A methionine at the edge of a β-sheet is the most distinctive residue of this site on the negative regulator GrlR of Enterobacterales. With a nearby proline, glycine and valine, it forms a nonpolar patch among charged side chains. The binder is a nanobody, numbered sequentially along its chain rather than by an antibody scheme. All structures and binding outcomes here are computed, not measured.

Target sequence: MKDGIYRVTFDSNQNDYGFGIVTVRNGSINGGDHTCYYQGVFVGDKVDLRVVTYNKNNTSVFGDLDKFNLDLSFREMPGGAVFDGCVSGRSDLKLKGSMHFLDDAV

Starting nanobody: QVQLQESGGGLVQPGGSLRLSCAASGDFNSADAVGWYRQAPGHQRELVAVKVIGNETFYTESVKGRFTISRDNARKMVYLQMNSLKPEDTAVYYCNAGTFSAWESSWDEGDYWGQGTQVTVSS

Modelled complex:
Amino acid sequence: MKDGIYRVTFDSNQNDYGFGIVTVRNGSINGGDHTCYYQGVFVGDKVDLRVVTYNKNNTSVFGDLDKFNLDLSFREMPGGAVFDGCVSGRSDLKLKGSMHFLDDAV
Amino acid sequence: QVQLQESGGGLVQPGGSLRLSCAASGDFNSADAVGWYRQAPGHQRELVAVKVIGNETFYTESVKGRFTISRDNARKMVYLQMNSLKPEDTAVYYCNAGTFSAWESSWDEGDYWGQGTQVTVSS
């Protein structure tokens, strides 16, 4: 995965949609949206992404989950990637999305 | 199950345009991604364009700004508008549709492929 700043969009199988910003650097991925922040590390094409709600006025795309991990698999695309996976331990809670390179990080 | 049929290929001069169409049958509207791939003789099949959830698109670098993928769920169609065609765009173009999930299949293992349509760009 190329280092840089990416916009992300994602849909859950709970009929929710989200978008955010992440930075990829040296095999790490970190970022957030208006509701949550995310932290993770790539192991090959996979990430165990920690997601934490920081905005108490909003809910995550999985409703009442305030803190959870996502087991994600990434596939690189020209200028970005697609990804899919589920909440760790809850394979019934699925998420799919894409990310598009915006710019280098400083 | 989805069946895909490409059309619109042919012979065109450099700088010309073609519009490829892909007619789908079956449960097309449930596909997470639709796309076009191409294969020239002696080369591996390569991604040209893909349209995924959220109306996001990806293009291989060599076609960016010249090709446009679109999807019409009501008509069950996928299109590839190809402008400013070059000899290196000569290939068989394949329509693809499928789903992606970490637990069922990878992105590149789309469930359904068309049989291809030839595009030849030469003077």

Each step modifies the current lead, initially this nanobody, and every substitution is in the binder.

## Step 1: Positions 58, 101 and 107

The substitutions are p.Phe58Ser, p.Ser101Tyr and p.Trp107Glu. Phe58, in CDR2, lies against target Met77, Gly80, Val82, Ser98 and His100. In CDR3, the Ser101 backbone hydrogen-bonds to target Asp84, and Trp107 rests on target Arg75. Predicted binding falls sharply, and the set is dropped. No reliable pose emerges. Removing two aromatic contacts could be responsible, but the effects cannot be separated.

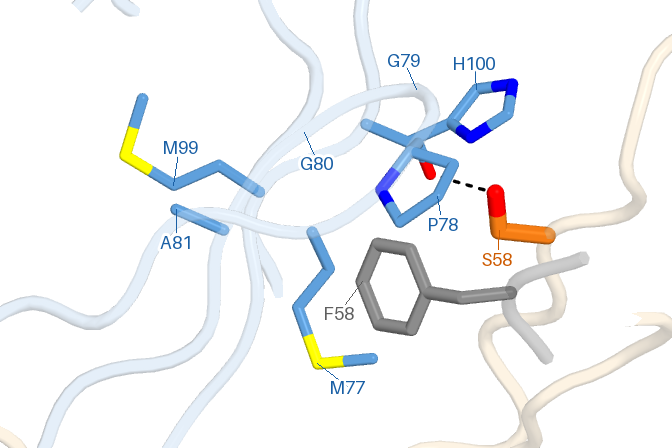
The site of p.Phe58Ser near target Met77, Gly80 and His100, with the old side chain gray, the new one orange and target residues blue. Dashes in these pictures mark polar contacts in a single prediction; only those that persist from model to model count as bonds in the text.

## Step 2: Positions 54 and 101

Here p.Gly54Thr alters a CDR2 residue that grazes target Asp11, and p.Ser101Lys replaces the serine bonded to target Asp84. With both, the predicted hold is essentially unchanged, and the lead stays. Thr54 meets target Gly97 and hydrogen-bonds to target Ser98, while Lys101 only brushes Asp84 and binder Phe100 loses its backbone bond to target Lys96. Gains and losses may cancel.

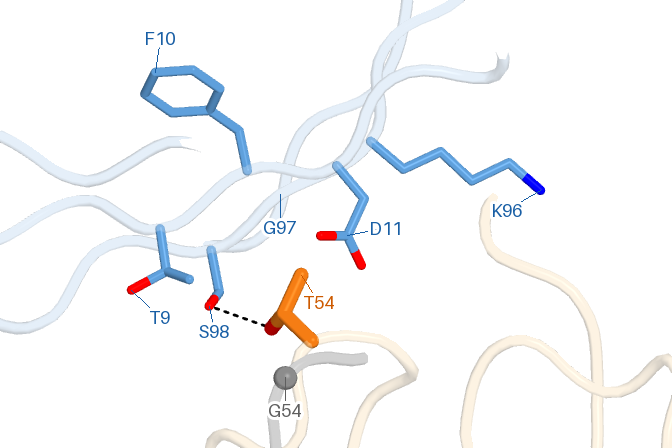
The site of p.Gly54Thr, with target Asp11, Gly97 and Ser98.

## Step 3: Positions 54, 58 and 59

In CDR2, p.Gly54Lys, p.Phe58Pro and p.Tyr59Lys replace the phenyl ring and two residues lightly touching target Asp11 and Pro78, respectively. The set is predicted to underperform the current lead by a wide margin. It cannot be placed with confidence; proline may distort the backbone as well as remove the ring.

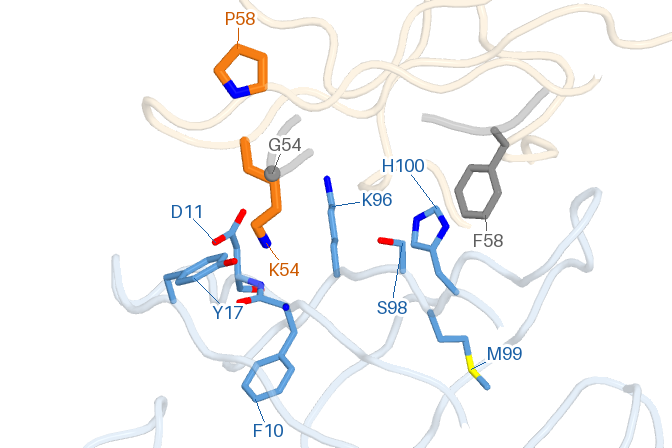
An overlay of p.Phe58Pro and p.Gly54Lys on the earlier pose, with target Asp11, Ser98 and His100.

## Step 4: Position 53

The substitution p.Ile53Val shortens a CDR2 side chain resting on target Lys96. The modeled complex suggests little change in binding, and isoleucine stays. Valine still reaches Lys96, so the extra carbon appears dispensable. The backbone bond from binder Phe100 to that lysine again disappears without evident cost.

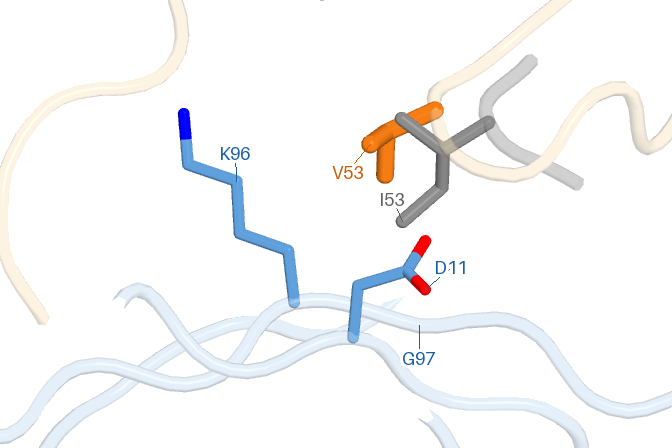
The site of p.Ile53Val, with target Asp11, Lys96 and Gly97.

## Step 5: Aspartate at 58

With p.Phe58Asp, a carboxylate replaces the ring that spans target Met77, Val82 and His100. Predicted binding drops steeply, leaving no dependable pose. A short, charged group is costly to strip of water and probably cannot cover this largely nonpolar surface.

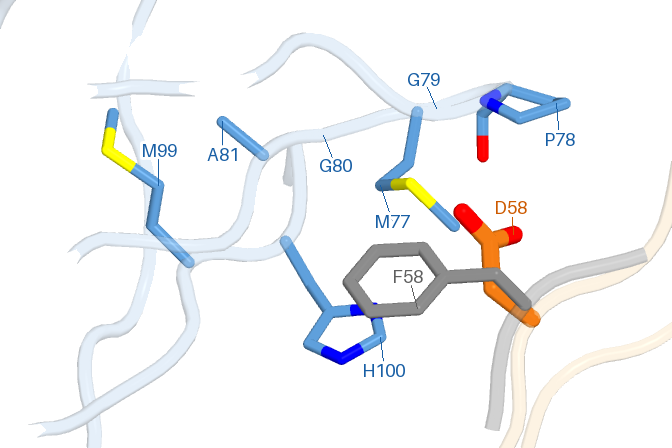
An overlay of p.Phe58Asp on the earlier pose, with target Met77, Gly80 and His100.

## Step 6: Serine at 58

On its own, p.Phe58Ser exchanges the same ring for a small, neutral side chain. The computed hold loosens greatly, again without a settled pose. Charge is therefore unnecessary for the loss, which points to missing packing. This substitution would also suffice to explain step 1.

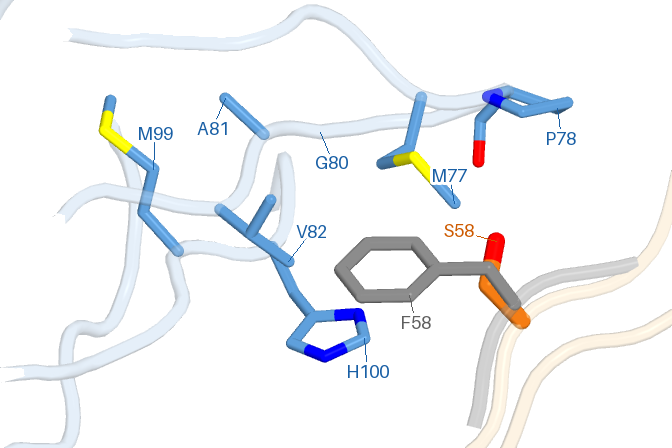
An overlay of p.Phe58Ser on the earlier pose, with target Met77, Val82 and His100.

## Step 7: Positions 53, 98 and 103

This step combines p.Ile53Phe, at the contact with target Lys96, with p.Gly98Glu and p.Trp103Tyr, at CDR3 positions lacking steady target contacts. The set is predicted to outperform the current lead and replaces it.

Phe53 lies against target Lys96 and Gly97, and Glu98 forms a salt bridge with target Arg75. Tyr103 makes no lasting contact, and binder Phe100 loses its backbone bond to Lys96. Broader packing and the new charge pair are both plausible contributors, but neither is isolated.

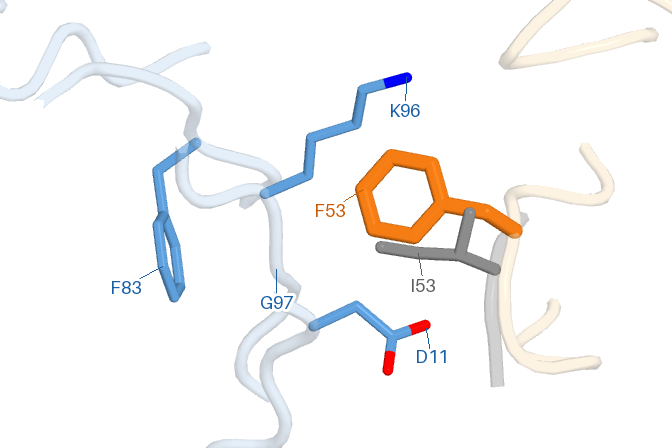
The site of p.Ile53Phe, with target Asp11, Lys96 and Gly97.

## Step 8: Position 101

The substitution p.Ser101Pro replaces the CDR3 serine whose backbone bonds to target Asp84. The modeled complex suggests tighter binding, and proline is carried forward. Pro101 only skims Asp84, so contacts do not explain the gain. Because proline restricts backbone rotation, it may hold the loop in a shape suited to the target.

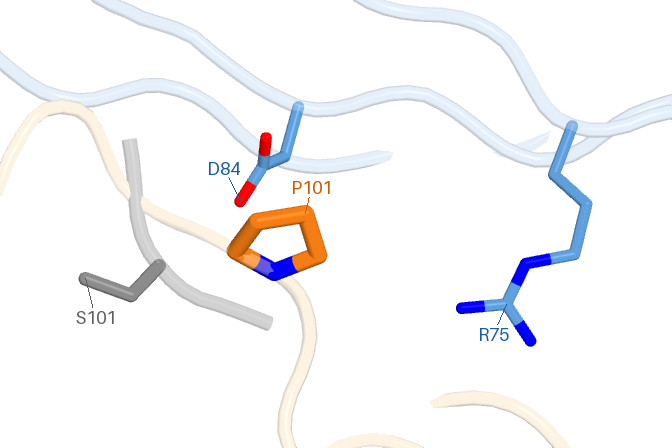
The site of p.Ser101Pro, with target Arg75 and Asp84.

## Step 9: Positions 53, 57 and 59

CDR2 receives p.Phe53Trp, p.Thr57Arg and p.Tyr59Arg. In the current lead, Phe53 rests on target Asp11, while Thr57 and Tyr59 graze target His100 and Pro78. Predicted binding goes far down, and no convincing pose is found. A larger ring and two long, positive side chains may crowd the interface, though their shares are unknown.

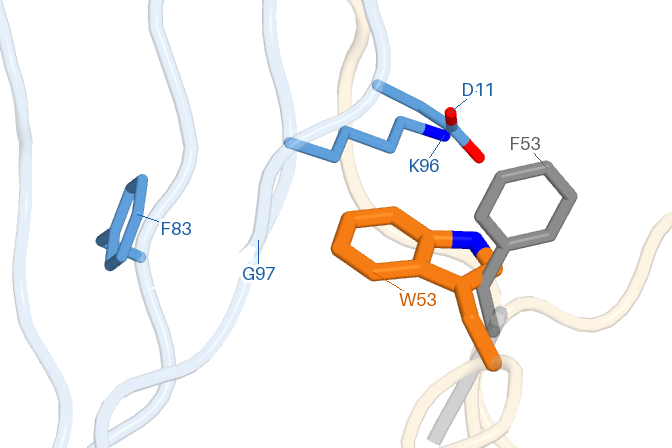
An overlay of p.Phe53Trp on the earlier pose, with target Asp11, Lys96 and Gly97.

## Step 10: Positions 33 and 105

The substitutions p.Ala33Leu, in CDR1, and p.Ser105Arg, in CDR3, enlarge residues with no steady target contact. The predicted hold tightens, and both enter the lead.

Leu33 just reaches target Met77, while Arg105 has no stable partner. Elsewhere, binder Tyr37 gains a hydrogen bond to target Arg75, and packing against target Lys96 passes from binder Asp32 to Phe100. The benefit may come from this resettling, and cannot be assigned to either substitution.

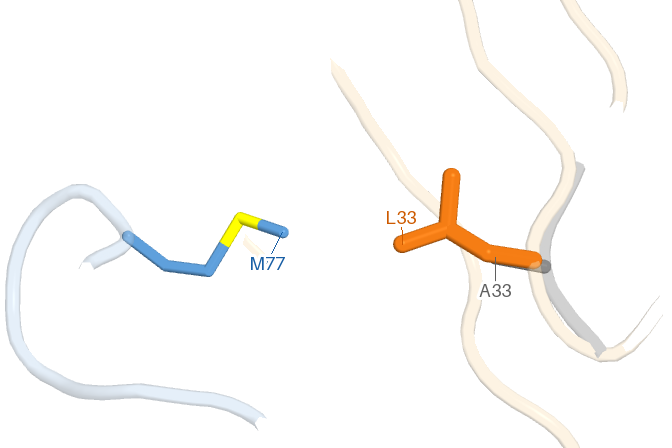
The site of p.Ala33Leu, with target Met77.

## Step 11: Tryptophan at 58

The substitution p.Phe58Trp enlarges a ring now touching target Met77, Pro78, Gly80, Val82, Ser98 and His100. In the prediction, it falls far behind the current lead. Trp58 adds a hydrogen bond to His100 but loses Pro78 and Gly80. Aromatic character alone seems insufficient, perhaps because the indole fits poorly against the target loop.

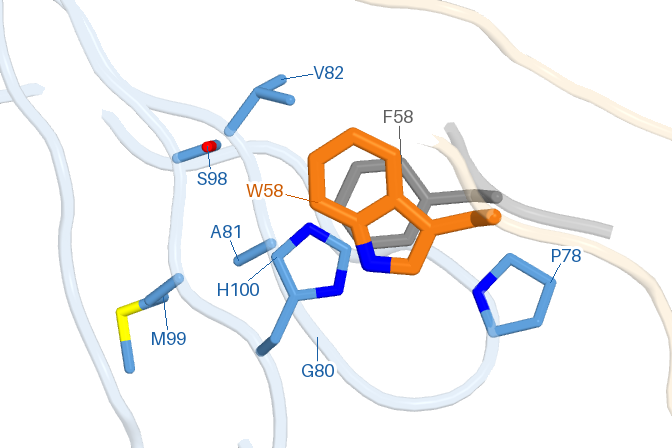
The site of p.Phe58Trp, with target Pro78, Gly80, Val82 and His100.

## Step 12: Histidine at 58

With p.Phe58His, a smaller, polar ring faces the same patch. The modeled complex suggests much weaker binding. His58 keeps target Met77, Gly80 and His100 and hydrogen-bonds to target Ser98 and the Pro78 backbone. However, it leaves Val82, and binder Glu56 stops packing against His100. Polar bonds apparently do not repay the lost nonpolar fit.

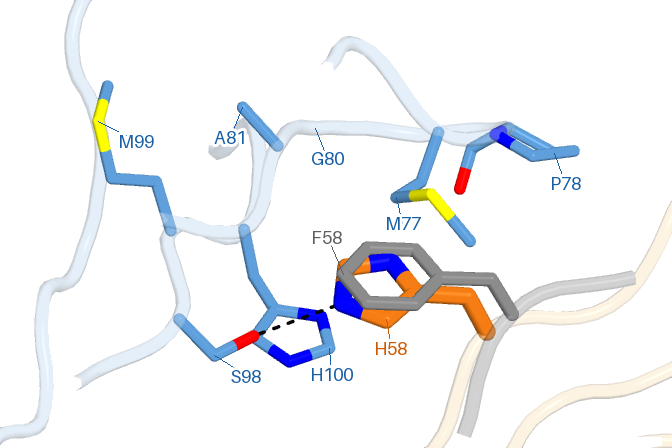
The site of p.Phe58His, with target Met77, Pro78, Ser98 and His100.

## Step 13: Positions 56 and 100

This step pairs p.Glu56Gly with p.Phe100Tyr. Glu56, in CDR2, forms a salt bridge with target Arg7 and leans on target His100; Phe100, in CDR3, covers target Val82, Phe83, Asp84 and Lys96. Predicted binding declines sharply.

Gly56 retains only a faint contact with His100. Tyr100 preserves the ring's contacts and bonds to the target Gly97 backbone, and binder Leu33 reaches Val82. The lost salt bridge is the likelier cause, although a cost of burying the hydroxyl cannot be excluded.

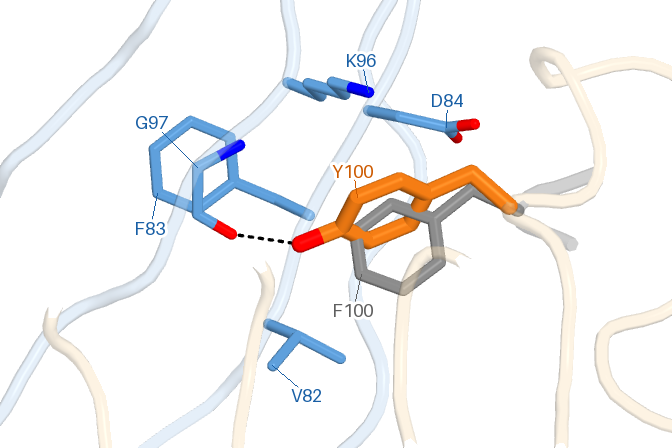
The site of p.Phe100Tyr, with target Val82, Asp84, Lys96 and Gly97.

## Step 14: Leucine at 58

The substitution p.Phe58Leu puts a branched hydrocarbon in place of the ring on the target's Met77 patch. The modeled hold loosens greatly. Leu58 touches target Met77, Gly79 and His100 but gives up Pro78, Gly80, Val82 and Ser98, although binder Val52 picks up the last. Hydrophobicity without the breadth of a flat ring appears inadequate.

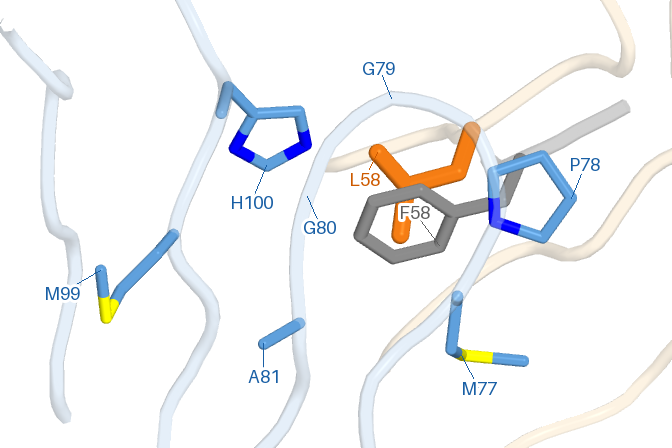
The site of p.Phe58Leu, with target Met77, Gly79 and His100.

## Step 15: Positions 50, 53 and 56

The CDR2 substitutions are p.Val50Arg, p.Phe53Gln and p.Glu56Arg. Val50 touches target Met77, Phe53 meets target Asp11, Lys96 and Gly97, and Glu56 engages target Arg7 and His100. The set is predicted to trail the current lead by far, with no trustworthy pose. Repulsion from Arg7, a charge beside Met77 and the missing ring could each contribute.

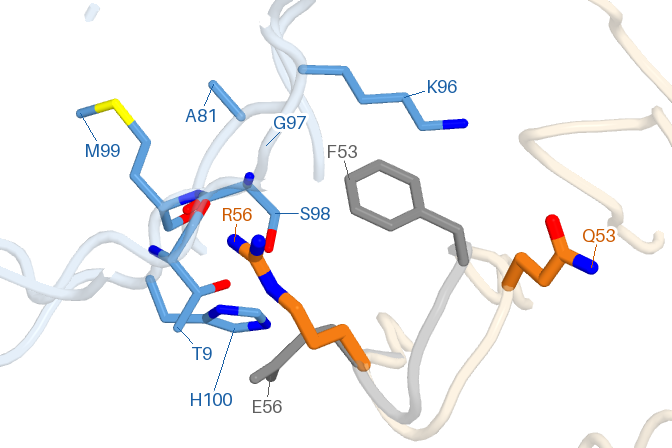
An overlay of p.Glu56Arg and p.Phe53Gln on the earlier pose, with target Lys96, Gly97 and His100.

## Step 16: Position 33

With p.Leu33Tyr, an aromatic side chain replaces the CDR1 leucine that brushes target Met77. The modeled complex suggests weaker binding, so leucine stays. Tyr33 sits more fully against Met77, but binder Tyr37 loses its hydrogen bond to target Arg75. The added bulk may disturb neighboring contacts.

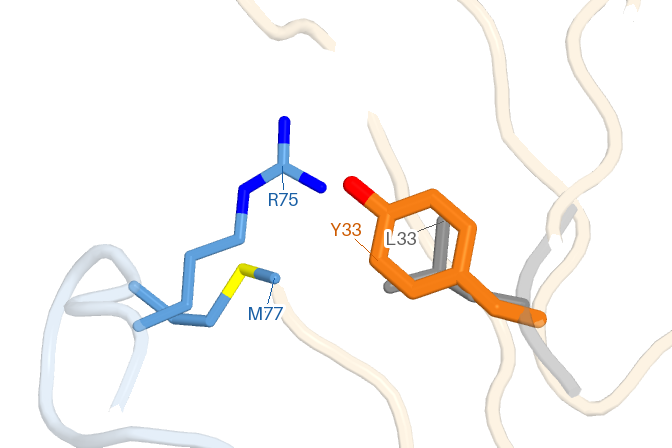
The site of p.Leu33Tyr, with target Arg75 and Met77.

## Step 17: Position 104

The substitution p.Glu104Leu removes a charge from a CDR3 position without steady target contact. Predicted binding goes up, and the variant becomes the current lead.

Leu104 also lacks a steady contact, so the effect seems indirect. Binder Ala102 now packs against target Asp84 and Gly85, and binder Asp32 against target Lys96. Binder Tyr37, Val52 and Tyr103 lose contacts with target Arg75, Val82 and Lys46, respectively, so the Tyr37 bond is apparently not essential. Removing the negative charge may let the loop settle nearer Asp84.

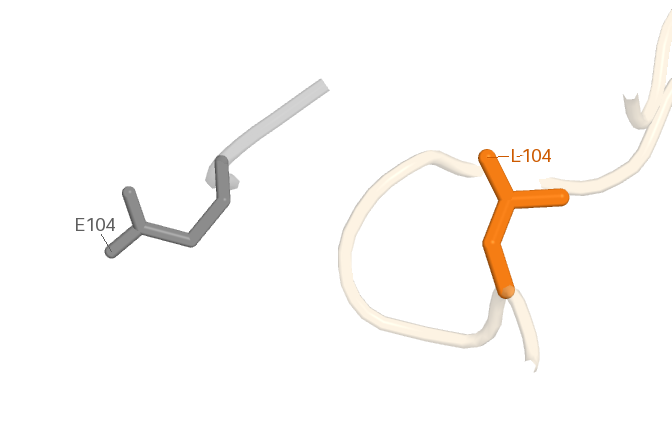
The site of p.Glu104Leu, with the old binder laid onto the new pose and no target residue close enough to draw.

## Step 18: Positions 52 and 58

Here p.Val52Asp replaces a CDR2 valine resting on target Ser98, and p.Phe58Met replaces the ring on the Met77 patch. With the pair, the expected hold becomes far looser, and no pose is well supported. A buried carboxylate, the exchange of a rigid ring for a flexible chain, or both could be responsible.

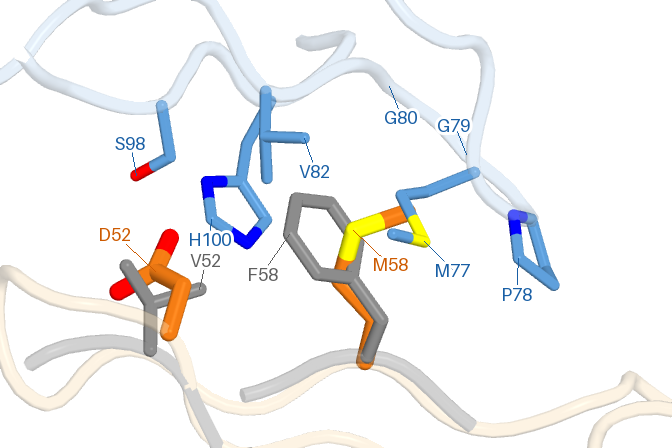
An overlay of p.Phe58Met and p.Val52Asp on the earlier pose, with target Met77, Val82 and Ser98.

## Step 19: Position 52

The substitution p.Val52Phe enlarges the side chain touching target Ser98. It is predicted to fall well short of the current lead, a large loss. Phe52 extends to target Lys96 and Gly97, binder Leu33 reaches target Val82, and binder Glu56 bonds to target His100. Yet binder Asp32 loses its packing on Lys96, and binder Thr57 its backbone bond to His100. The ring may wedge its neighbors out of position.

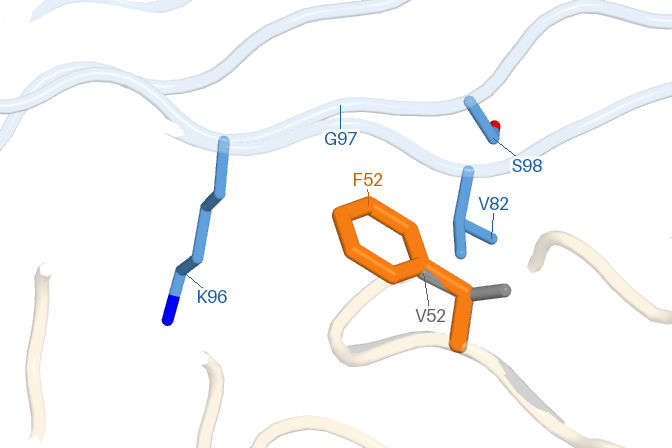
The site of p.Val52Phe, with target Val82, Lys96, Gly97 and Ser98.

## What the predictions favor

The best design is the lead from step 17, predicted to bind far better than the start and with a confidently modeled interface. It carries p.Ala33Leu, p.Ile53Phe, p.Gly98Glu, p.Ser101Pro, p.Trp103Tyr, p.Glu104Leu and p.Ser105Arg.

Final nanobody: QVQLQESGGGLVQPGGSLRLSCAASGDFNSADLVGWYRQAPGHQRELVAVKVFGNETFYTESVKGRFTISRDNARKMVYLQMNSLKPEDTAVYYCNAETFPAYLRSWDEGDYWGQGTQVTVSS

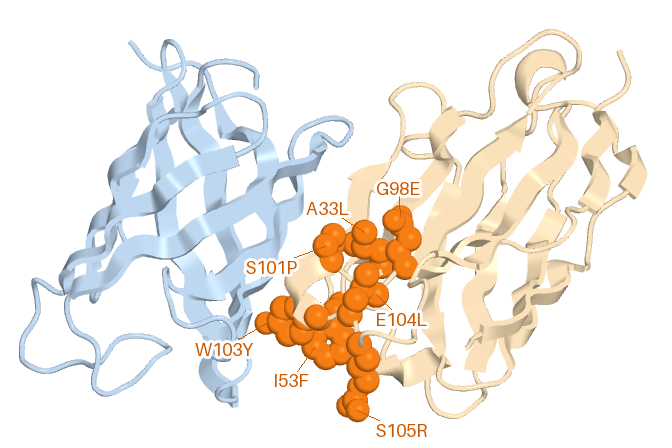
The whole final complex, with the target pale blue, the binder pale orange and side chains that differ from the start as orange spheres.

Above all, the predictions favor phenylalanine at binder position 58, spanning the target surface from Met77 and Pro78 to Val82 and His100. Serine, aspartate, leucine, histidine and tryptophan each cause a large predicted loss there. Around it, the favored design keeps aliphatic Leu47, Val50 and Val52, while Phe53, Phe100 and Tyr103 set their rings against target Lys96.

The target's basic residues are met by acidic partners: binder Asp32 for Lys96, Glu56 for Arg7 and Glu98 for Arg75, although none is tested alone. In CDR3, proline at 101 and leucine at 104 each improve predicted binding, probably by shaping the loop that presents Ala102 and Tyr103 to target Asp84 and Lys94.

The predictions argue against replacing binder Phe58 or placing bulky aromatics at 33 or 52 and, less directly, against removing the acid at 56 or adding charge at 50 or 52. Extra hydrogen bonds appear to offer little when they come at the expense of the close nonpolar fit around target Met77.